# Designing a minibinder against a Bacteroidota SH3 domain-containing protein

The target is an SH3 domain-containing protein from Bacteroidota.

Target sequence: MRILNIIFLLTFISCQSQNCDCEGFIDWESDKIINIYSDSNGKTKIAELHNDLINDDFLIFRILESNKNYFKVEIGRAMTENRITGWIKKIKEIVVDDRNYSDSQTLNLYTEPNLESKIKNKITEYSTEHYTIKNCKGKWIYAHQVKDGEVIEGWLEPSMQCPNPYTTCN

Starting binder: MKTPRQLNDEYFQLMAELRQVFKDKGLKNTPEREAVILEIRAMRKELPTEDVIAYIKKVIKKYQ

Folding the sequences together gives this model.
Amino acid sequence: MRILNIIFLLTFISCQSQNCDCEGFIDWESDKIINIYSDSNGKTKIAELHNDLINDDFLIFRILESNKNYFKVEIGRAMTENRITGWIKKIKEIVVDDRNYSDSQTLNLYTEPNLESKIKNKITEYSTEHYTIKNCKGKWIYAHQVKDGEVIEGWLEPSMQCPNPYTTCN
Amino acid sequence: MKTPRQLNDEYFQLMAELRQVFKDKGLKNTPEREAVILEIRAMRKELPTEDVIAYIKKVIKKYQ
Repeated sequence: MRILNIIFLLTFISCQSQNCDCEGFIDWESDKIINIYSDSNGKTKIAELHNDLINDDFLIFRILESNKNYFKVEIGRAMTENRITGWIKKIKEIVVDDRNYSDSQTLNLYTEPNLESKIKNKITEYSTEHYTIKNCKGKWIYAHQVKDGEVIEGWLEPSMQCPNPYTTCN
Repeated sequence: MKTPRQLNDEYFQLMAELRQVFKDKGLKNTPEREAVILEIRAMRKELPTEDVIAYIKKVIKKYQ
């Protein structure tokens, strides 16, 4: 009985989610249907959403939790106030942009979600490509991009995030 | 010249202007509007954003 309890506890700990308070959008070029689930494992679908490509009314969200394969979000069309709370599967179309930065700045991607950690990637050229959101912790986003066959990834600080394409992010 | 973000912002601003021009001409929610917008989105997949922006400006002028 105690051995079973220990195994159950270890399994439960390994499946815990991270708390988040970050934002992003569904890639505005995407026509994918985004299934919204009531559970963190994608068992019970409660809604479907997608971008309105004709009117550029794309999905934006706030991420509340992150587990291995799912984000808990408040999600809806950018041009509306309506939001649905639920779990969405982690896919490459869940993105954030980097913030505009000057010639004298770099975009740093860190090894940990804090400014005291090592820089994993230092980016000197502004990119038109989105960063996929792989994970979050607080306001930090674990960003991922493939450029010229090379993986660029790391923790993106909140001040360098551009989660709403209707802003200039200057 | 313009940063990639500035070009993207201009693209979306011009698309909003184009939608307003269609509305003003009584073409809102028409197959003609939809065809034009889908053409522009297809161009964006294949062409530099600067060239797409130039095309949208011509389309706006055509319908004004």

Every structure and effect described here comes from a model, and none has been verified by experiment.

## Arg41→Phe

What does Arg41→Phe, in the binder's second helix, do to binding?

Prediction: It impairs binding. Neither the starting design nor this mutant docks convincingly, so no contact can explain the difference. The start remains our working design.

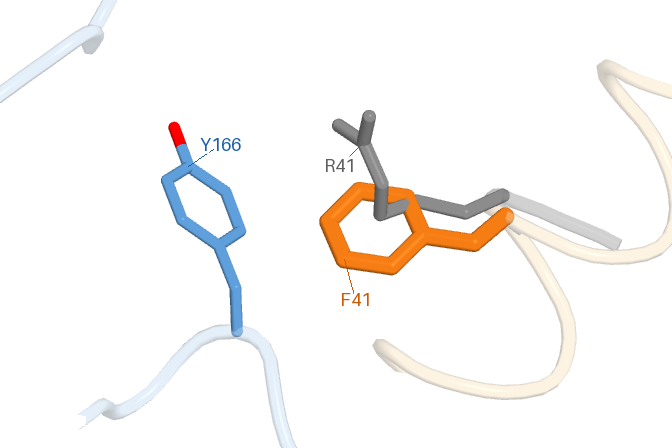
Arg41→Phe near target Tyr166, with the old binder laid onto the new pose; close-ups show old side chains gray, new ones orange and target residues blue. These views use one predicted model apiece and draw its polar contacts as dashes; only those that persist from model to model count as bonds in the text.

## Asp9→Ala

Would Asp9→Ala, in the first helix, disrupt binding?

Prediction: No, it enhances binding. The binder now settles into a credible pose, with Ala9 grazing target Tyr166, Thr167 and Thr168. A small, uncharged side chain may fit where a carboxylate would be costly to strip of water. This mutant becomes the working design.

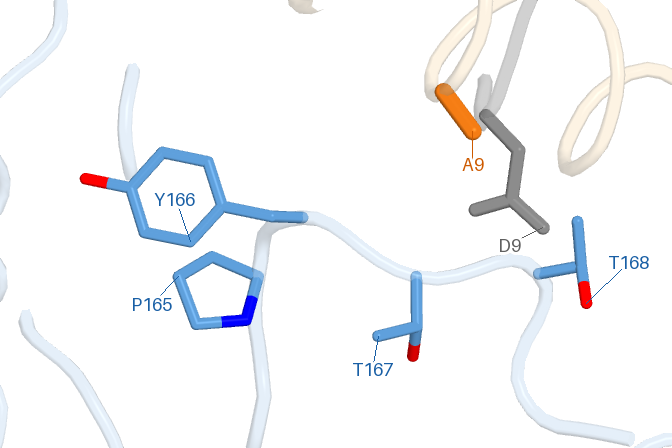
Asp9→Ala beside target Pro165, Tyr166, Thr167 and Thr168.

## Arg5→Lys, Met15→Glu, Arg33→Lys and Leu38→Ala

Is a mutant combining Arg5→Lys, Met15→Glu, Arg33→Lys and Leu38→Ala at least as good as the working design?

Prediction: No, it falls far short, and has no reliable pose. In the working design, Arg5 forms a salt bridge with target Asp97, hydrogen-bonds to the backbone of Asn164 and Thr167, and rests against Thr168 and Cys169. Met15 brushes target Asp56, Arg33 hydrogen-bonds to target Asn55, and Leu38 leans on target Ile54. We cannot single out one replacement for blame.

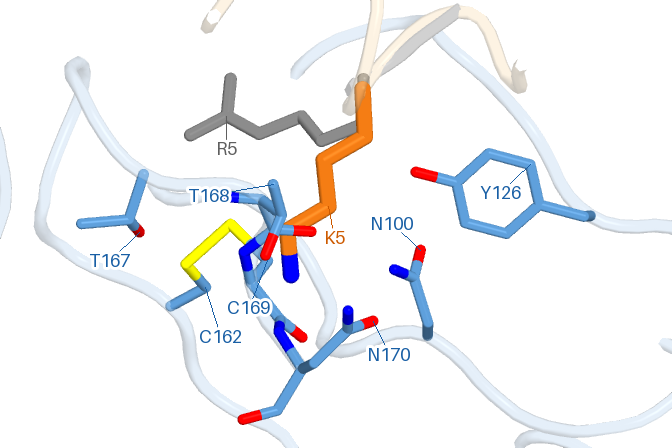
Arg5→Lys laid onto the earlier pose, near target Asn100, Tyr126, Thr167 and Cys169.

## Ile37→Phe

Does binding survive Ile37→Phe intact?

Prediction: No, it weakens sharply. Ile37, in the second helix, sits against target Ile54, whereas the mutant cannot be placed with confidence. Phenylalanine is hydrophobic too, but its broad ring may not fit.

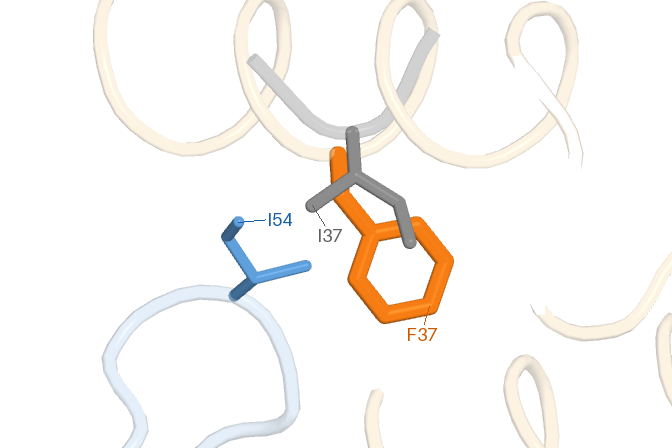
Ile37→Phe beside target Ile54.

## Arg5→Val

Suppose we introduce Arg5→Val in the first helix. What happens?

Prediction: Binding probably weakens greatly, and the pose becomes uncertain. Valine can supply neither arginine's salt bridge to target Asp97 nor its side-chain hydrogen bonds to the target backbone, which suggests that these help anchor the helix.

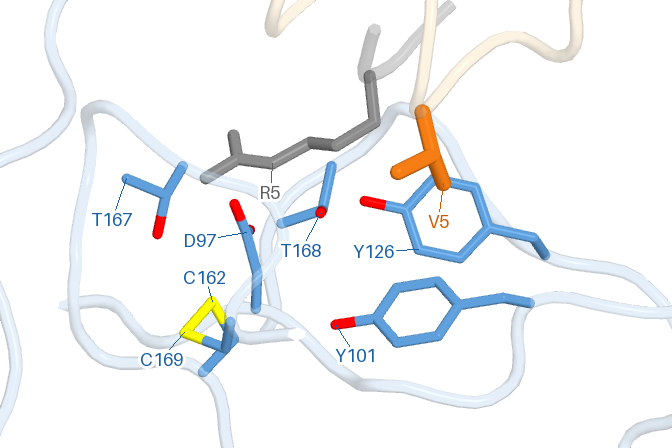
Arg5→Val near target Asp97, Tyr126, Thr167, Thr168 and Cys169.

## Ile37→Leu

What does Ile37→Leu do to binding?

Prediction: It leaves binding about the same. Leucine meets target Ile54 as isoleucine does, so this spot seems to accept an aliphatic side chain of that size more readily than a ring. The working design keeps Ile37.

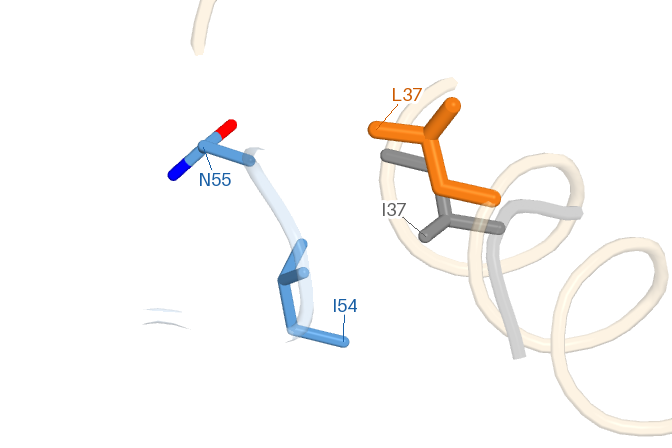
Ile37→Leu beside target Ile54 and Asn55.

## Tyr11→Lys

Would Tyr11→Lys, in the first helix, disrupt binding?

Prediction: Yes, severely, leaving no dependable pose. Tyr11 only skims target Asp56, too slight a contact to explain the loss. A positive charge near an aspartate is no guarantee of improvement.

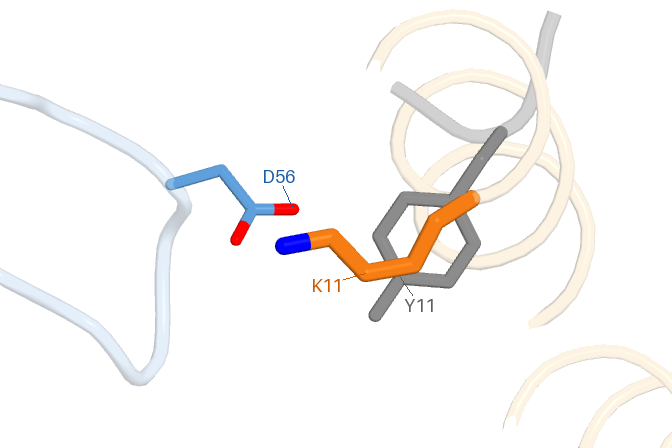
Tyr11→Lys near target Asp56.

## Arg19→Pro

Does Arg19→Pro keep the binder at least level with the working design?

Prediction: No, it falls well below and no longer docks convincingly. Arg19, in the first helix, hydrogen-bonds to the backbone of target Ile54, lies against Asn55 and Asp56, and forms a salt bridge with Asp56. Proline cannot make those polar bonds and may also kink the helix.

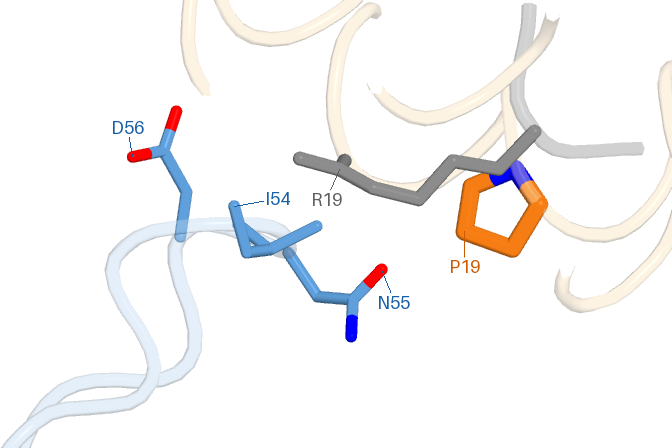
Arg19→Pro beside target Ile54, Asn55 and Asp56.

## Asn8→Val

Does binding survive Asn8→Val intact?

Prediction: Yes, and it improves. Both side chains meet target Trp28 from the first helix, but nonpolar valine plausibly suits the indole ring better. Elsewhere, binder Arg44 gains a salt bridge with target Glu29, while binder Arg5 and Gln6 lose their packing against target Thr168. Val8 joins the working design.

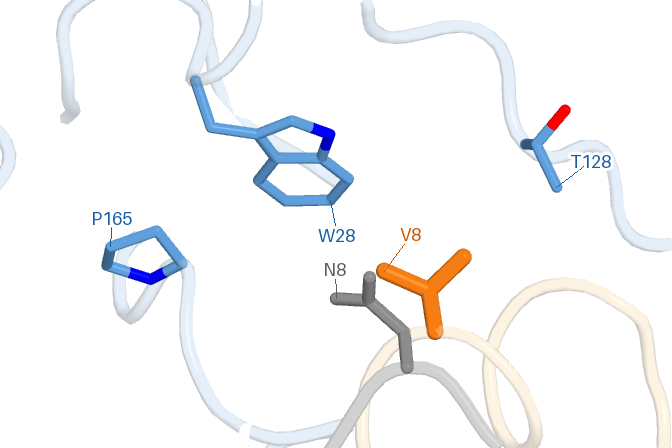
Asn8→Val near target Trp28, Thr128 and Pro165.

## Arg41→Asp

Suppose we introduce Arg41→Asp. What happens to binding?

Prediction: It probably weakens greatly, with no trustworthy pose. Arg41 lies against target Leu53 and hydrogen-bonds to its backbone. Aspartate, like the earlier phenylalanine, lacks arginine's long reach and hydrogen-bond donors, which may be what this site needs.

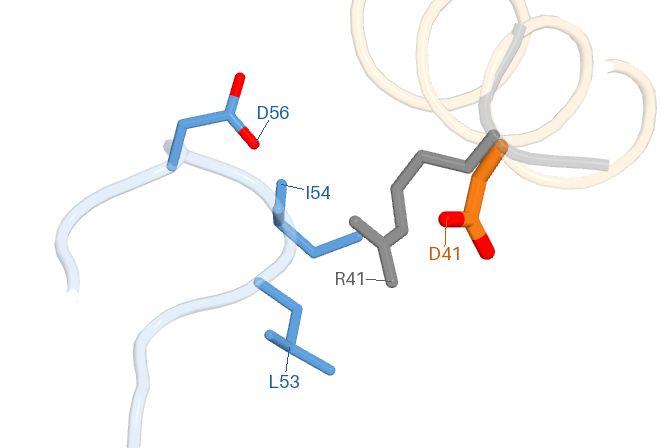
Arg41→Asp laid onto the earlier pose, near target Leu53, Ile54 and Asp56.

## Met15→Lys

What does Met15→Lys, in the first helix, do to binding?

Prediction: It impairs binding badly, and the docking becomes unreliable. Met15 makes only glancing contact with target Asp56, so the contacts offer little explanation. Once again, an opposite charge near that aspartate brings no reward.

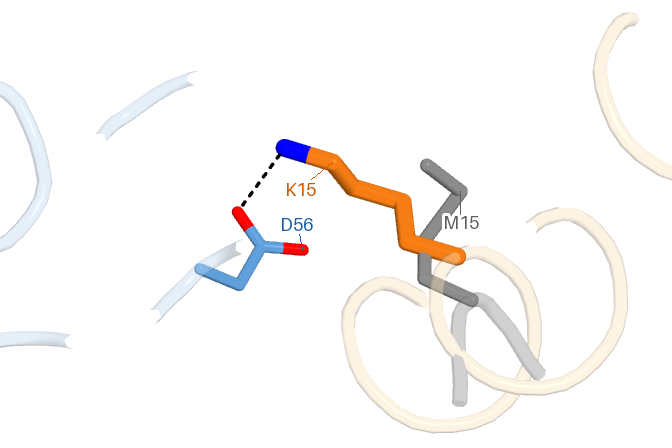
Met15→Lys near target Asp56.

## Thr3→Gln, Arg5→His, Gln6→Tyr and Ala9→Gln

Would Thr3→Gln, Arg5→His, Gln6→Tyr and Ala9→Gln together disrupt binding?

Prediction: Yes, heavily, and no clear pose remains. In the working design, Thr3, just before the first helix, rests on target Tyr126, Arg5 on target Asp97 and Ala9 on target Thr167, while Gln6 grazes target Asn100 and Thr168. Crowding or the loss of arginine could be responsible, but this mutant cannot separate them.

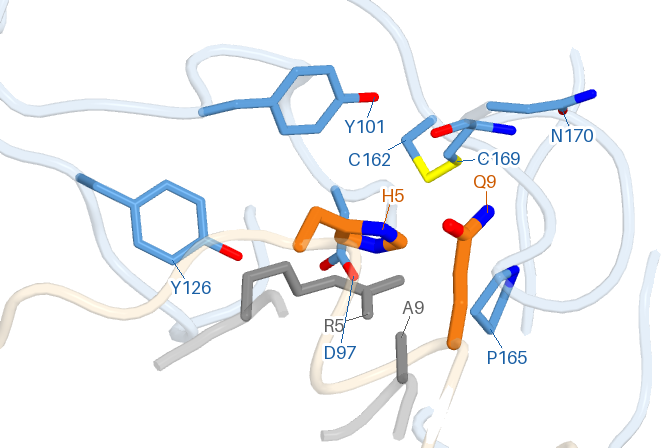
Arg5→His and Ala9→Gln near target Asp97, Tyr126, Pro165 and Cys169.

## Pro4→Leu

Is the Pro4→Leu mutant at least as good as the working design?

Prediction: No, it falls far short. Both residues sit against target Thr128, so the contacts do not reveal why. Proline's rigidity may help set the start of the first helix.

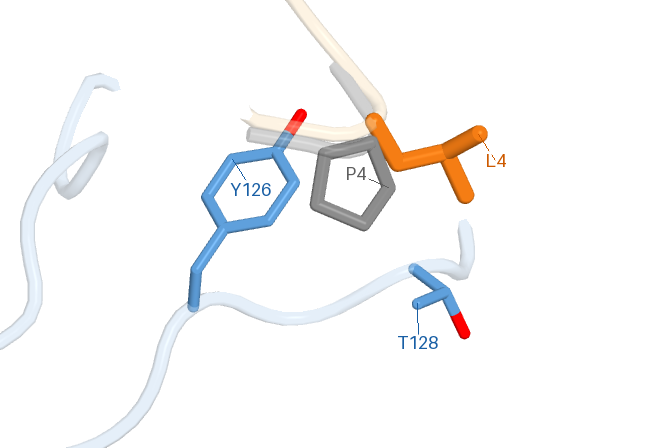
Pro4→Leu beside target Tyr126 and Thr128.

## Met15→Ile

Does binding survive Met15→Ile intact?

Prediction: No, it weakens sharply, and the pose is in doubt. The light touch of Met15 on target Asp56 again explains little. Since nonpolar isoleucine fares poorly as well as lysine, methionine's particular shape and hydrophobicity may matter together.

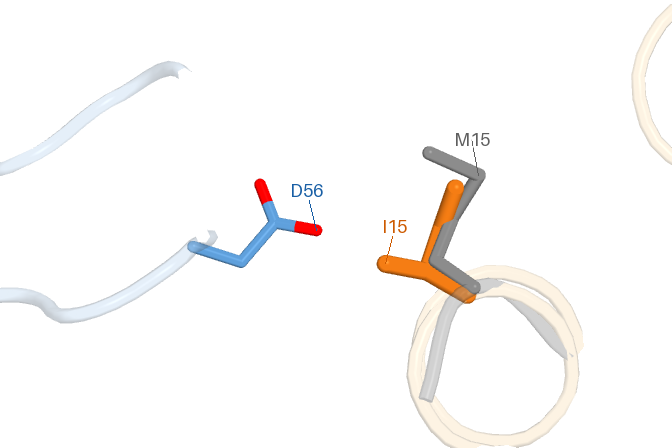
Met15→Ile laid onto the earlier pose, near target Asp56.

## Gln6→Glu

Suppose we introduce Gln6→Glu. What happens to binding?

Prediction: It likely improves. Gln6 only brushes target Asn100 and Thr168, whereas Glu6 settles against Thr168. A negative charge in the first turn of a helix can also stabilize it, which may contribute. We carry Glu6 forward.

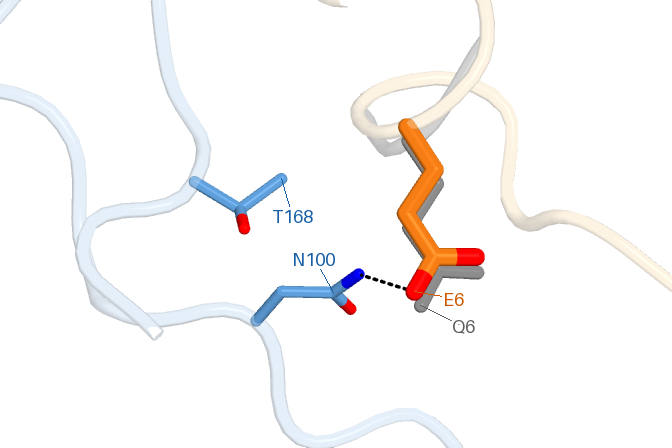
Gln6→Glu near target Asn100 and Thr168.

## Glu34→Ile

What does Glu34→Ile, in the second helix, do to binding?

Prediction: It impairs binding greatly. Glu34 has no lasting contact with the target, and Ile34 only just reaches target Ile54. These contacts do not account for the drop, and the working design stays as it is.

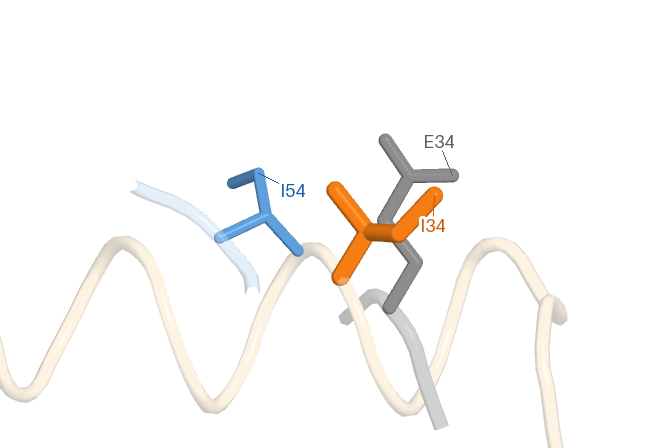
Glu34→Ile near target Ile54.

## Lys28→Ser, Asn29→Gln, Arg33→Met and Glu34→Ile

Would Lys28→Ser, Asn29→Gln, Arg33→Met and Glu34→Ile together disrupt binding?

Prediction: No, they enhance it. In the loop between the binder's helices, position 28 has no lasting target contact before or after, but Gln29 gains a hydrogen bond to target Asn55. Arg33 previously bonded to that residue, whereas Met33 merely grazes target Ile54 and Asn55. Ile34 now packs against target Ile54.

Farther away, binder Arg41 gains a salt bridge with target Glu29 and loses its hydrogen bond to the Leu53 backbone, while binder Pro4 leaves target Thr128. No single replacement earns the credit, but since Glu34→Ile does badly alone, its effect seems to depend on its neighbours. We keep all four.

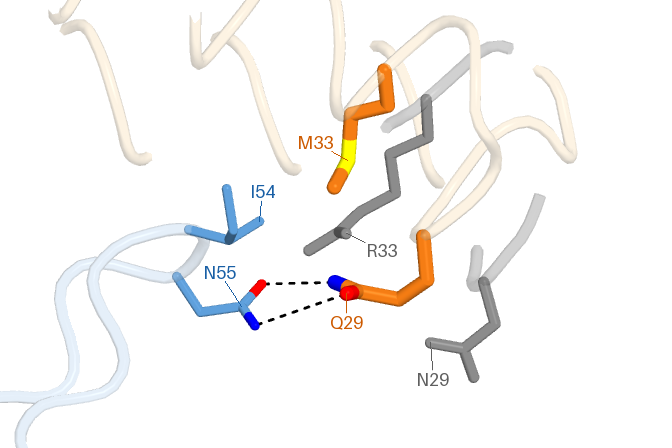
Arg33→Met and Asn29→Gln beside target Ile54 and Asn55.

## The final design

This last mutant is the best overall, with a confidently modelled interface and far better predicted binding than the start. It carries Gln6→Glu, Asn8→Val, Asp9→Ala, Lys28→Ser, Asn29→Gln, Arg33→Met and Glu34→Ile.

Final binder: MKTPRELVAEYFQLMAELRQVFKDKGLSQTPEMIAVILEIRAMRKELPTEDVIAYIKKVIKKYQ

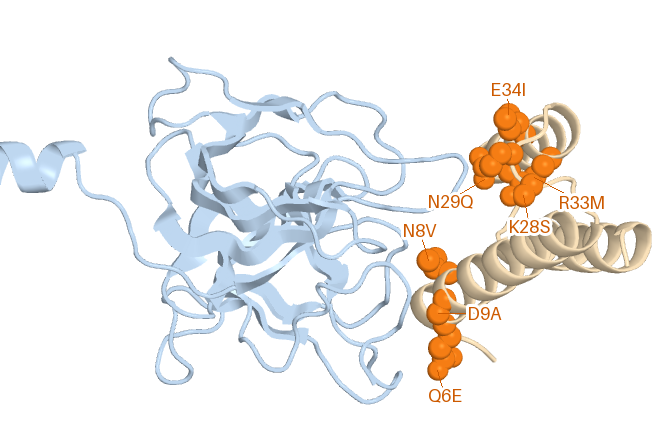
The final complex, with the target pale blue, the binder pale orange and side chains that differ from the start as orange spheres.

## What does this target want from a binder?

Along the first helix, the predictions favor small Ala9 against target Thr167, nonpolar Val8 against target Trp28, and Glu6 against target Thr168. Binder Thr3 and Pro4 rest on target Tyr126, with Thr3 also hydrogen-bonding to target Asn100. Binder Phe12, never replaced, fits among target Trp28, Asp56, Phe58 and Tyr166.

They favor arginines facing the target's acids: Arg5 with Asp97, Arg19 with Asp56, and Arg41 and Arg44 with Glu29. Around target Ile54 they favor an aliphatic cluster of Ile34, Leu38 and isoleucine or leucine at 37, with binder Gln29 hydrogen-bonding to target Asn55.

They argue against replacing Arg5, Arg19 or Arg41, and against aspartate at 9, phenylalanine at 37, leucine at 4, or Ile34 without its accompanying replacements. They also favor keeping binder Tyr11 and Met15, however little these touch the target.